Minibinder design against Mediator subunit 31

A phenylalanine on the target, Mediator of RNA polymerase II transcription subunit 31, lies against the second helix of a 66-residue minibinder. All structures and shifts in binding described here are computed, and none has been checked by experiment.

Target sequence: MAALTNPDGKTRFEIELEFVQCLANPFYLNYLAQGKYLQDDAFLQYLEYLDYWRQPEYVKFLSYPSFTLNALDLLRQPKFRQDIMVADTANRIMDDMLISMQSPKEI

Starting binder: QSKREFVWMLVSQTYRGMKRLNERRGGTKEELKEAFEQHKDNFLKASGPEEAEEKKKLFDEFMNEV

Predicted starting complex, target first:
Amino acid sequence: MAALTNPDGKTRFEIELEFVQCLANPFYLNYLAQGKYLQDDAFLQYLEYLDYWRQPEYVKFLSYPSFTLNALDLLRQPKFRQDIMVADTANRIMDDMLISMQSPKEI
Amino acid sequence: QSKREFVWMLVSQTYRGMKRLNERRGGTKEELKEAFEQHKDNFLKASGPEEAEEKKKLFDEFMNEV
């Protein structure tokens, strides 16, 4: 039954992994905002569901876990959902992300 | 170079995410291309001239593969 709802041959895990990783891109968040997804309560509930990627057994699959999980946190805030409608907000976030990668804290 | 890898990942993941949402809402391929072109324009606009050139190369490389 589940395989019949997989239009491109991908599992539910792979589809959700792909989507949650998109959230690390602030211009994708801008796209969601302008598409009215961030004012759709069902969509916001789905974002809350995606919090399971914080669990250790899931977070290890994220290429950029800090950026991705931070995006989920920001999307919980009504002010952020308003602010990300403006492309300048996305620009600033992208710049901050790139700066943080340019001088890594060489842990 | 890790910055290049990060930008490539964001560009490719975002395109696939836009495509999936566009298909789910019944959008056309033209609407997808317009939305992705808007994303490219915003992304390049945010960068300084040297960074914009590198990002443009990555967008162009990705579009040749899709």

That phenylalanine is target F27. Beside it, the binder's first helix runs from a hydrophobic patch around target L98 to the acidic target residues D8 and E18. The starting binder is the first running best.

1. This round changes T to L at position 14, H to R at 39 and N to Y at 42. Binder T14 hydrogen-bonds to target N25 and touches Y28, while binder H39 and N42 rest on target F27. Under these changes, the predicted interface becomes stronger, and all are kept. In a shifted pose, L14 meets target F27 and Y28, R39 hydrogen-bonds to target N30 and Q34, and Y42 reaches target Q34 and A87. Longer reach and added hydrophobic surface may both help.

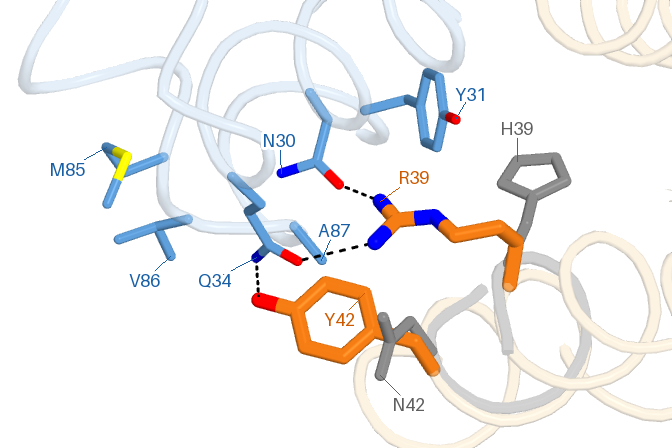
N to Y at 42 and H to R at 39, with old side chains gray, new ones orange, and target residues including N30, Y31, Q34 and A87 blue. Only one of the repeated predictions is pictured each time, with dashes for its possible hydrogen bonds; the text follows the consensus of the predictions, so the two can differ.

2. The change is K to Y at position 55 in the third helix, where lysine hydrogen-bonds to target N91. When it is applied, modelled binding strengthens greatly, and it is kept. The tyrosine only grazes target L98, but the pose shifts and binder F6 regains target Y64 and F67, so the benefit may be indirect.

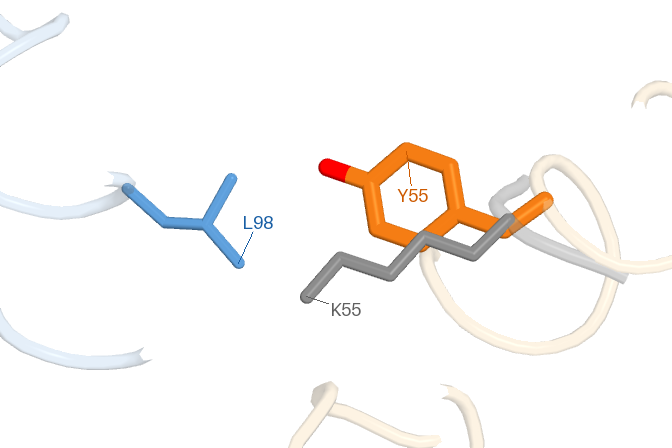
K to Y at 55, with target L98.

3. This round changes E to L at position 23, F to L at 62 and N to K at 64, none in steady contact with the target. It yields a binder predicted to grip about as firmly as the running best, which stays. The new side chains also lack steady target partners, probably explaining the tie.

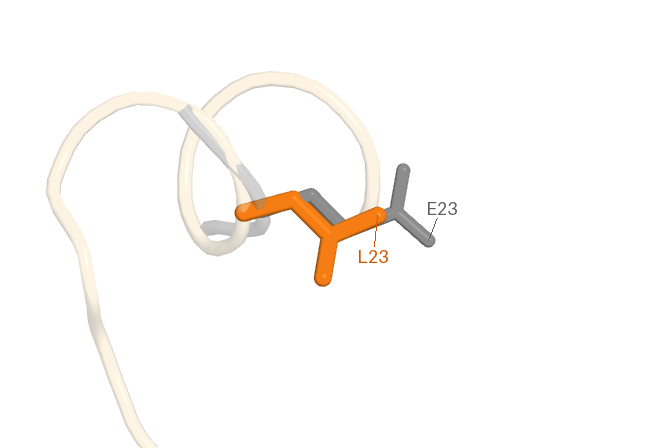
E to L at 23, with no target residue close enough to draw.

4. The first helix takes R to L at position 20 and R to M at 24. Binder R20 forms a salt bridge with target E18 near the like-charged K10, and binder R24 has no lasting contact. Swapped into the running best, the pair impairs predicted binding and is dropped. L20 touches target L4 and M24 touches target M1, apparently too little to replace the bridge.

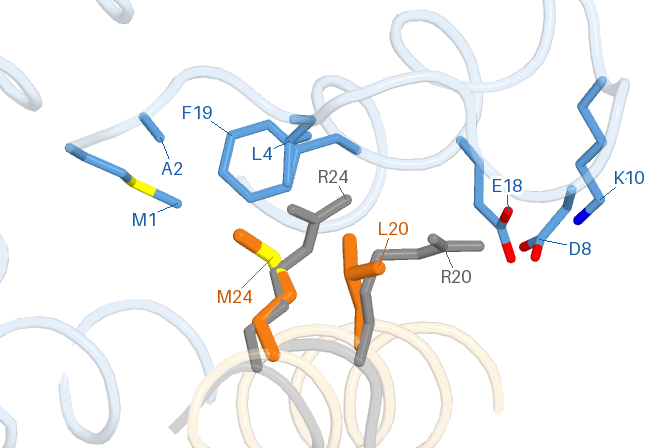
R to L at 20 and R to M at 24, with target M1, L4, K10 and E18.

5. The changes are S to Y at position 2, A to H at 35 and R to N at 39. Binder S2 brushes target Y64 and M101, A35 brushes target Y31, and R39 lies across target F27 and Y31 while bonding to N30 and Q34. The variant is predicted to engage far less strongly than the running best and is dropped. Y2 makes only glancing contacts, H35 meets target Y31, and N39 retains just target F27. The lost arginine bonds are a plausible cause, though not isolated here.

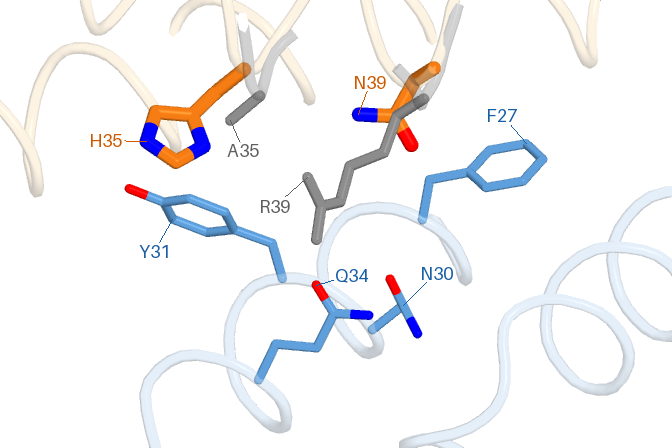
R to N at 39 and A to H at 35, with target F27, N30, Y31 and Q34.

6. R to L at position 20 comes alone, replacing the partner of target E18. With it installed, the binder is expected to prove inferior, and the running best stays. Leucine merely skims target F19, which suggests a salt bridge given up for little packing.

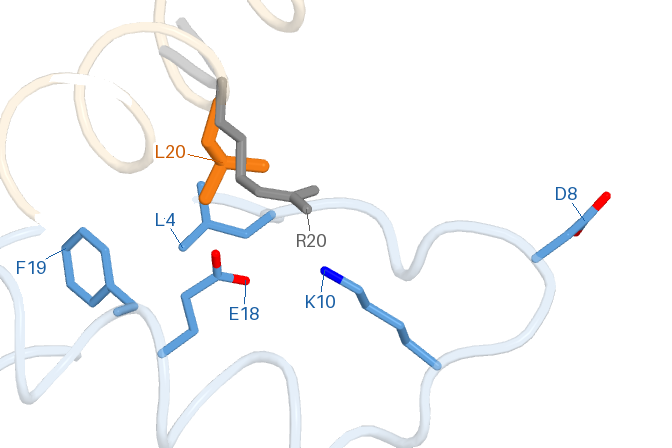
R to L at 20, with target K10, E18 and F19.

7. This round changes R to M at position 24, which has no steady partner, and A to N at 46, which rests on target N91. Under these changes, the computed interface becomes stronger, and both are kept. M24 reaches target L4, while N46 holds target N91 and adds a hydrogen bond to D95. Either could account for the gain.

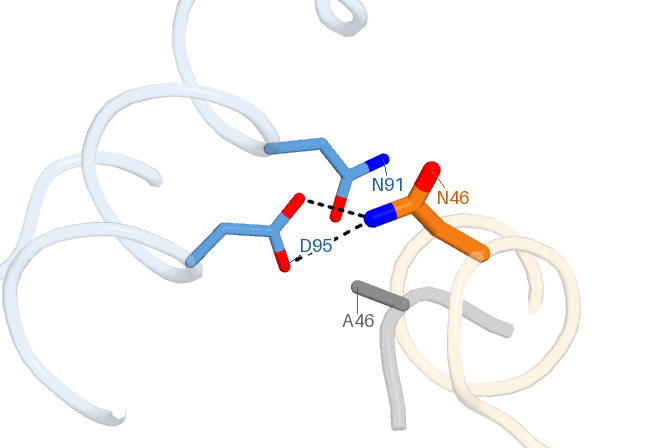
A to N at 46, with target N91 and D95.

8. The change is Q to M at position 1, a loop residue without a lasting target contact. When it is applied, predicted binding stays about the same, and it is not kept. Methionine meets target Y64, but a contact from a flexible chain end may be worth little.

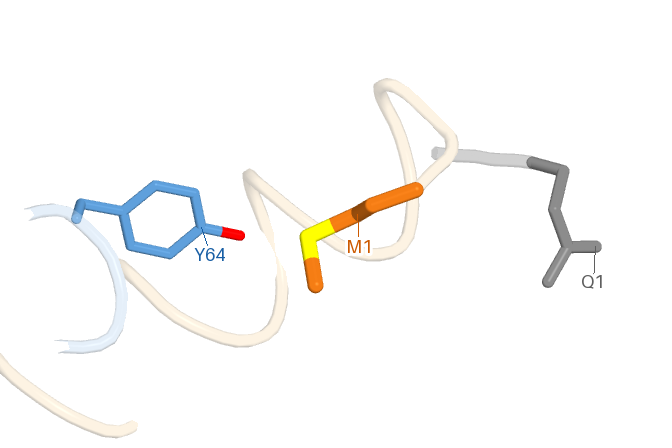
Q to M at 1, with target Y64.

9. R to L at position 20 again replaces the arginine paired with target E18, now alongside binder M24 and N46. It yields a binder predicted to grip less firmly than the running best, and is dropped. Leucine finds no steady partner, so the lost bridge seems to go uncompensated.

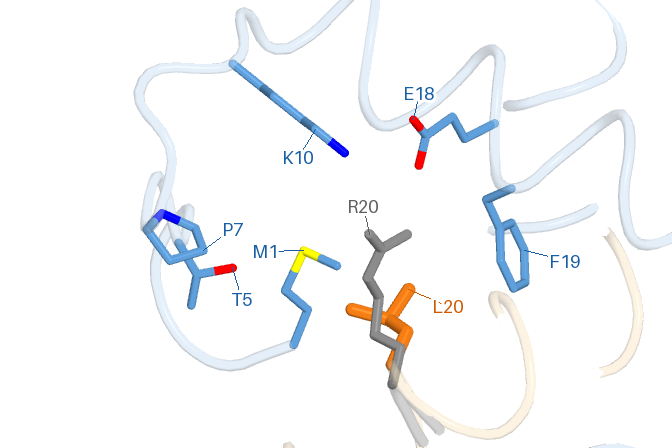
R to L at 20, with target P7, K10, E18 and F19.

10. The change is R to Q at position 39, where arginine bonds to target N30 and Q34 and covers F27 and Y31. Swapped into the running best, it severely impairs modelled binding and is dropped. Glutamine keeps only the bond to target N30. Arginine's length probably lets it lie along the rings while its tip reaches both amides.

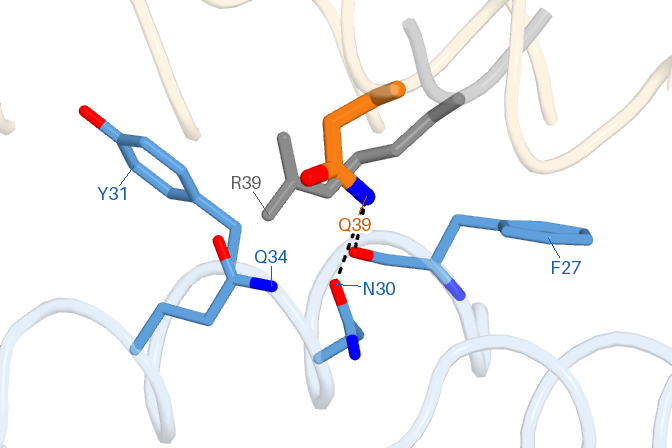
R to Q at 39, with target F27, N30, Y31 and Q34.

11. This round combines Q to M at position 1, R to L at 20 and N to K at 64. Of the old residues, only R20 has a steady partner, target E18. The variant is predicted to engage more strongly than the running best and replaces it. The pose shifts: binder M1 rests on target M101 and bonds through its backbone to target Q102, L20 settles against target F19, and K64 stays free. Neither M1 nor L20 helps alone, so the new pose may be what lets leucine repay the lost bridge. No single change can be credited.

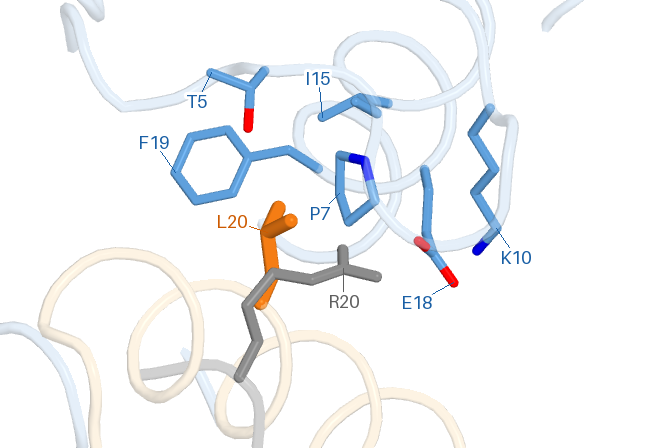
R to L at 20, with target I15, E18 and F19.

12. The change is Q to L at position 13, where glutamine bonds to the backbone of target Q21 and touches N25. With it installed, the binder is expected to prove roughly equivalent, and the running best stays. Leucine lies against target C22 and N25, perhaps trading a hydrogen bond for packing of similar value.

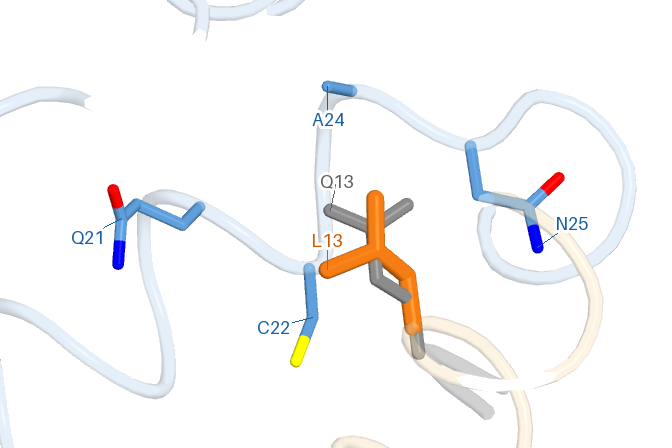
Q to L at 13, with target Q21, C22, A24 and N25.

13. The change is K to I at position 3, where lysine lies on target L98. Under it, the predicted interface becomes weaker, so lysine stays. Isoleucine only brushes target L98 and Q102, and binder R16 loses its salt bridge to target E18. A shorter, branched side chain may fit this edge less well.

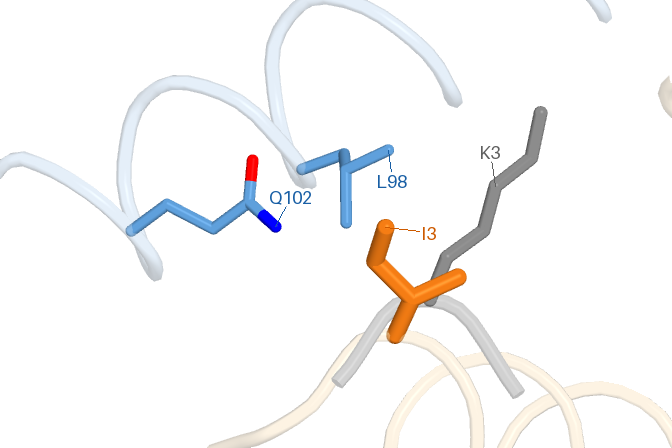
K to I at 3, with target L98 and Q102.

14. This round changes L to D at position 10, nestled against target N25, F27 and M94, and M to G at 24, now without a steady partner. When both are applied, computed binding weakens greatly, and they are dropped. D10 keeps those neighbours and adds a hydrogen bond to target N25, while G24 grazes target T5. Burying a charge is probably costly, and glycine may also loosen the helix.

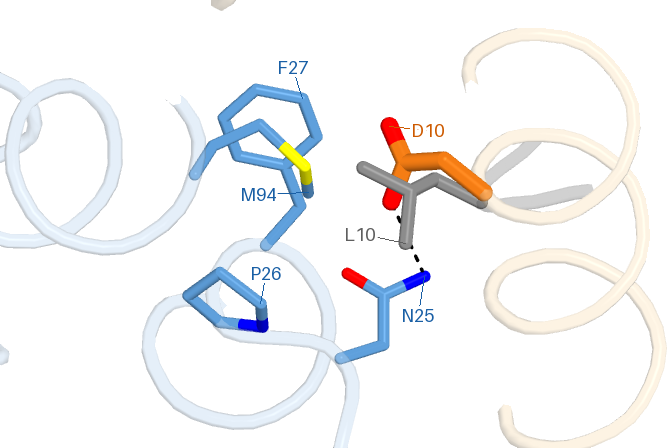
L to D at 10, with target N25, P26, F27 and M94.

15. The changes are M to K at position 24, R to Q at 39 and Y to L at 42. Binder M24 is free, R39 bonds to target N30 and Q34, and Y42 bonds to target Q34 and the A87 backbone. They yield a binder predicted to grip far less firmly than the running best, and are dropped. K24 stays free, Q39 bonds to target N30 and the F27 backbone, and L42 only skims target N30 and Q34. Losing the bonds to target Q34 probably contributes, consistent with round 10.

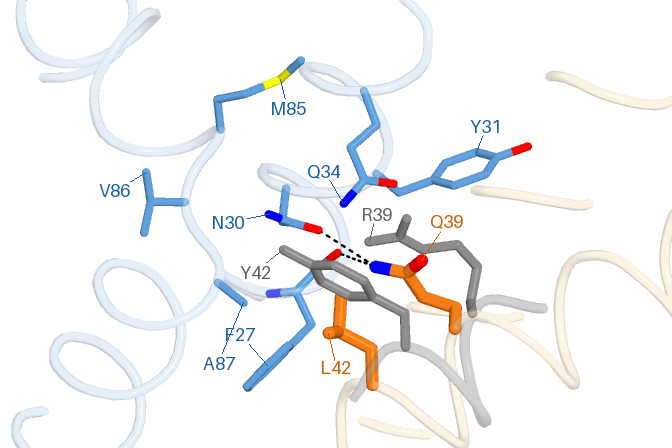
R to Q at 39 and Y to L at 42, with target F27, N30, Q34 and A87.

16. This round changes R to Y at position 16, M to N at 18 and L to P at 21, which contact target E18, Y31 and Y37 respectively. Swapped into the running best, they severely impair predicted binding and are dropped. The variant cannot be placed reliably, so its contacts offer no explanation, although proline may disrupt the first helix.

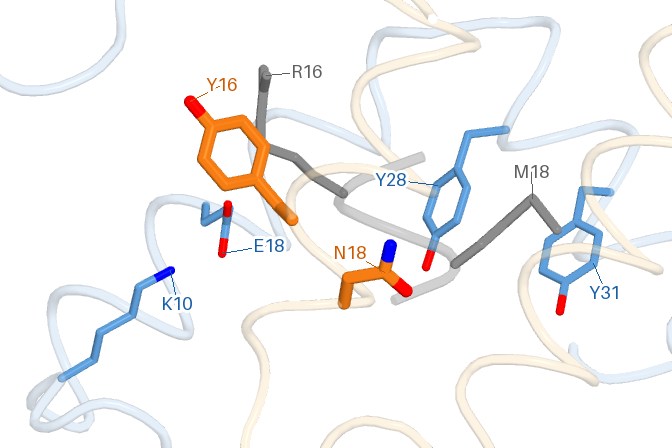
R to Y at 16 and M to N at 18, laid onto the earlier pose, with target K10, E18, Y28 and Y31.

The overall best is the round 11 design, predicted to bind far better than the start, with a confidently modelled interface.

Final binder: MSKREFVWMLVSQLYRGMKLLNEMRGGTKEELKEAFEQRKDYFLKNSGPEEAEEYKKLFDEFMKEV

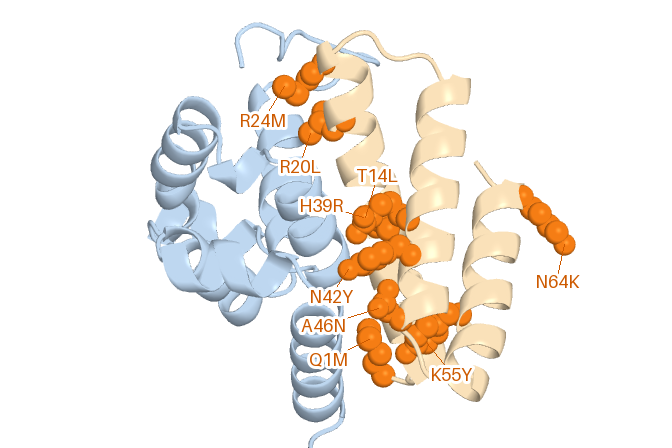
The final complex, with the target pale blue, the binder pale orange and side chains that differ from the start as orange spheres.

The predictions favor a first helix with hydrophobic side chains at binder positions 6, 10 and 14, covering target F27, Y28 and the patch from M94 to M101. On the second helix they favor long hydrogen-bonding side chains facing target N30 and Q34: most clearly arginine at 39, with tyrosine at 42 supported only in combinations. Tyrosine at 55 beats lysine, and lysine at 3 beats isoleucine. Position 20 prefers arginine for target E18 unless accompanying changes seat leucine against target F19. The predictions argue against shortening position 39 and, less directly, against a charge at 10 or new glycine or proline in the first helix.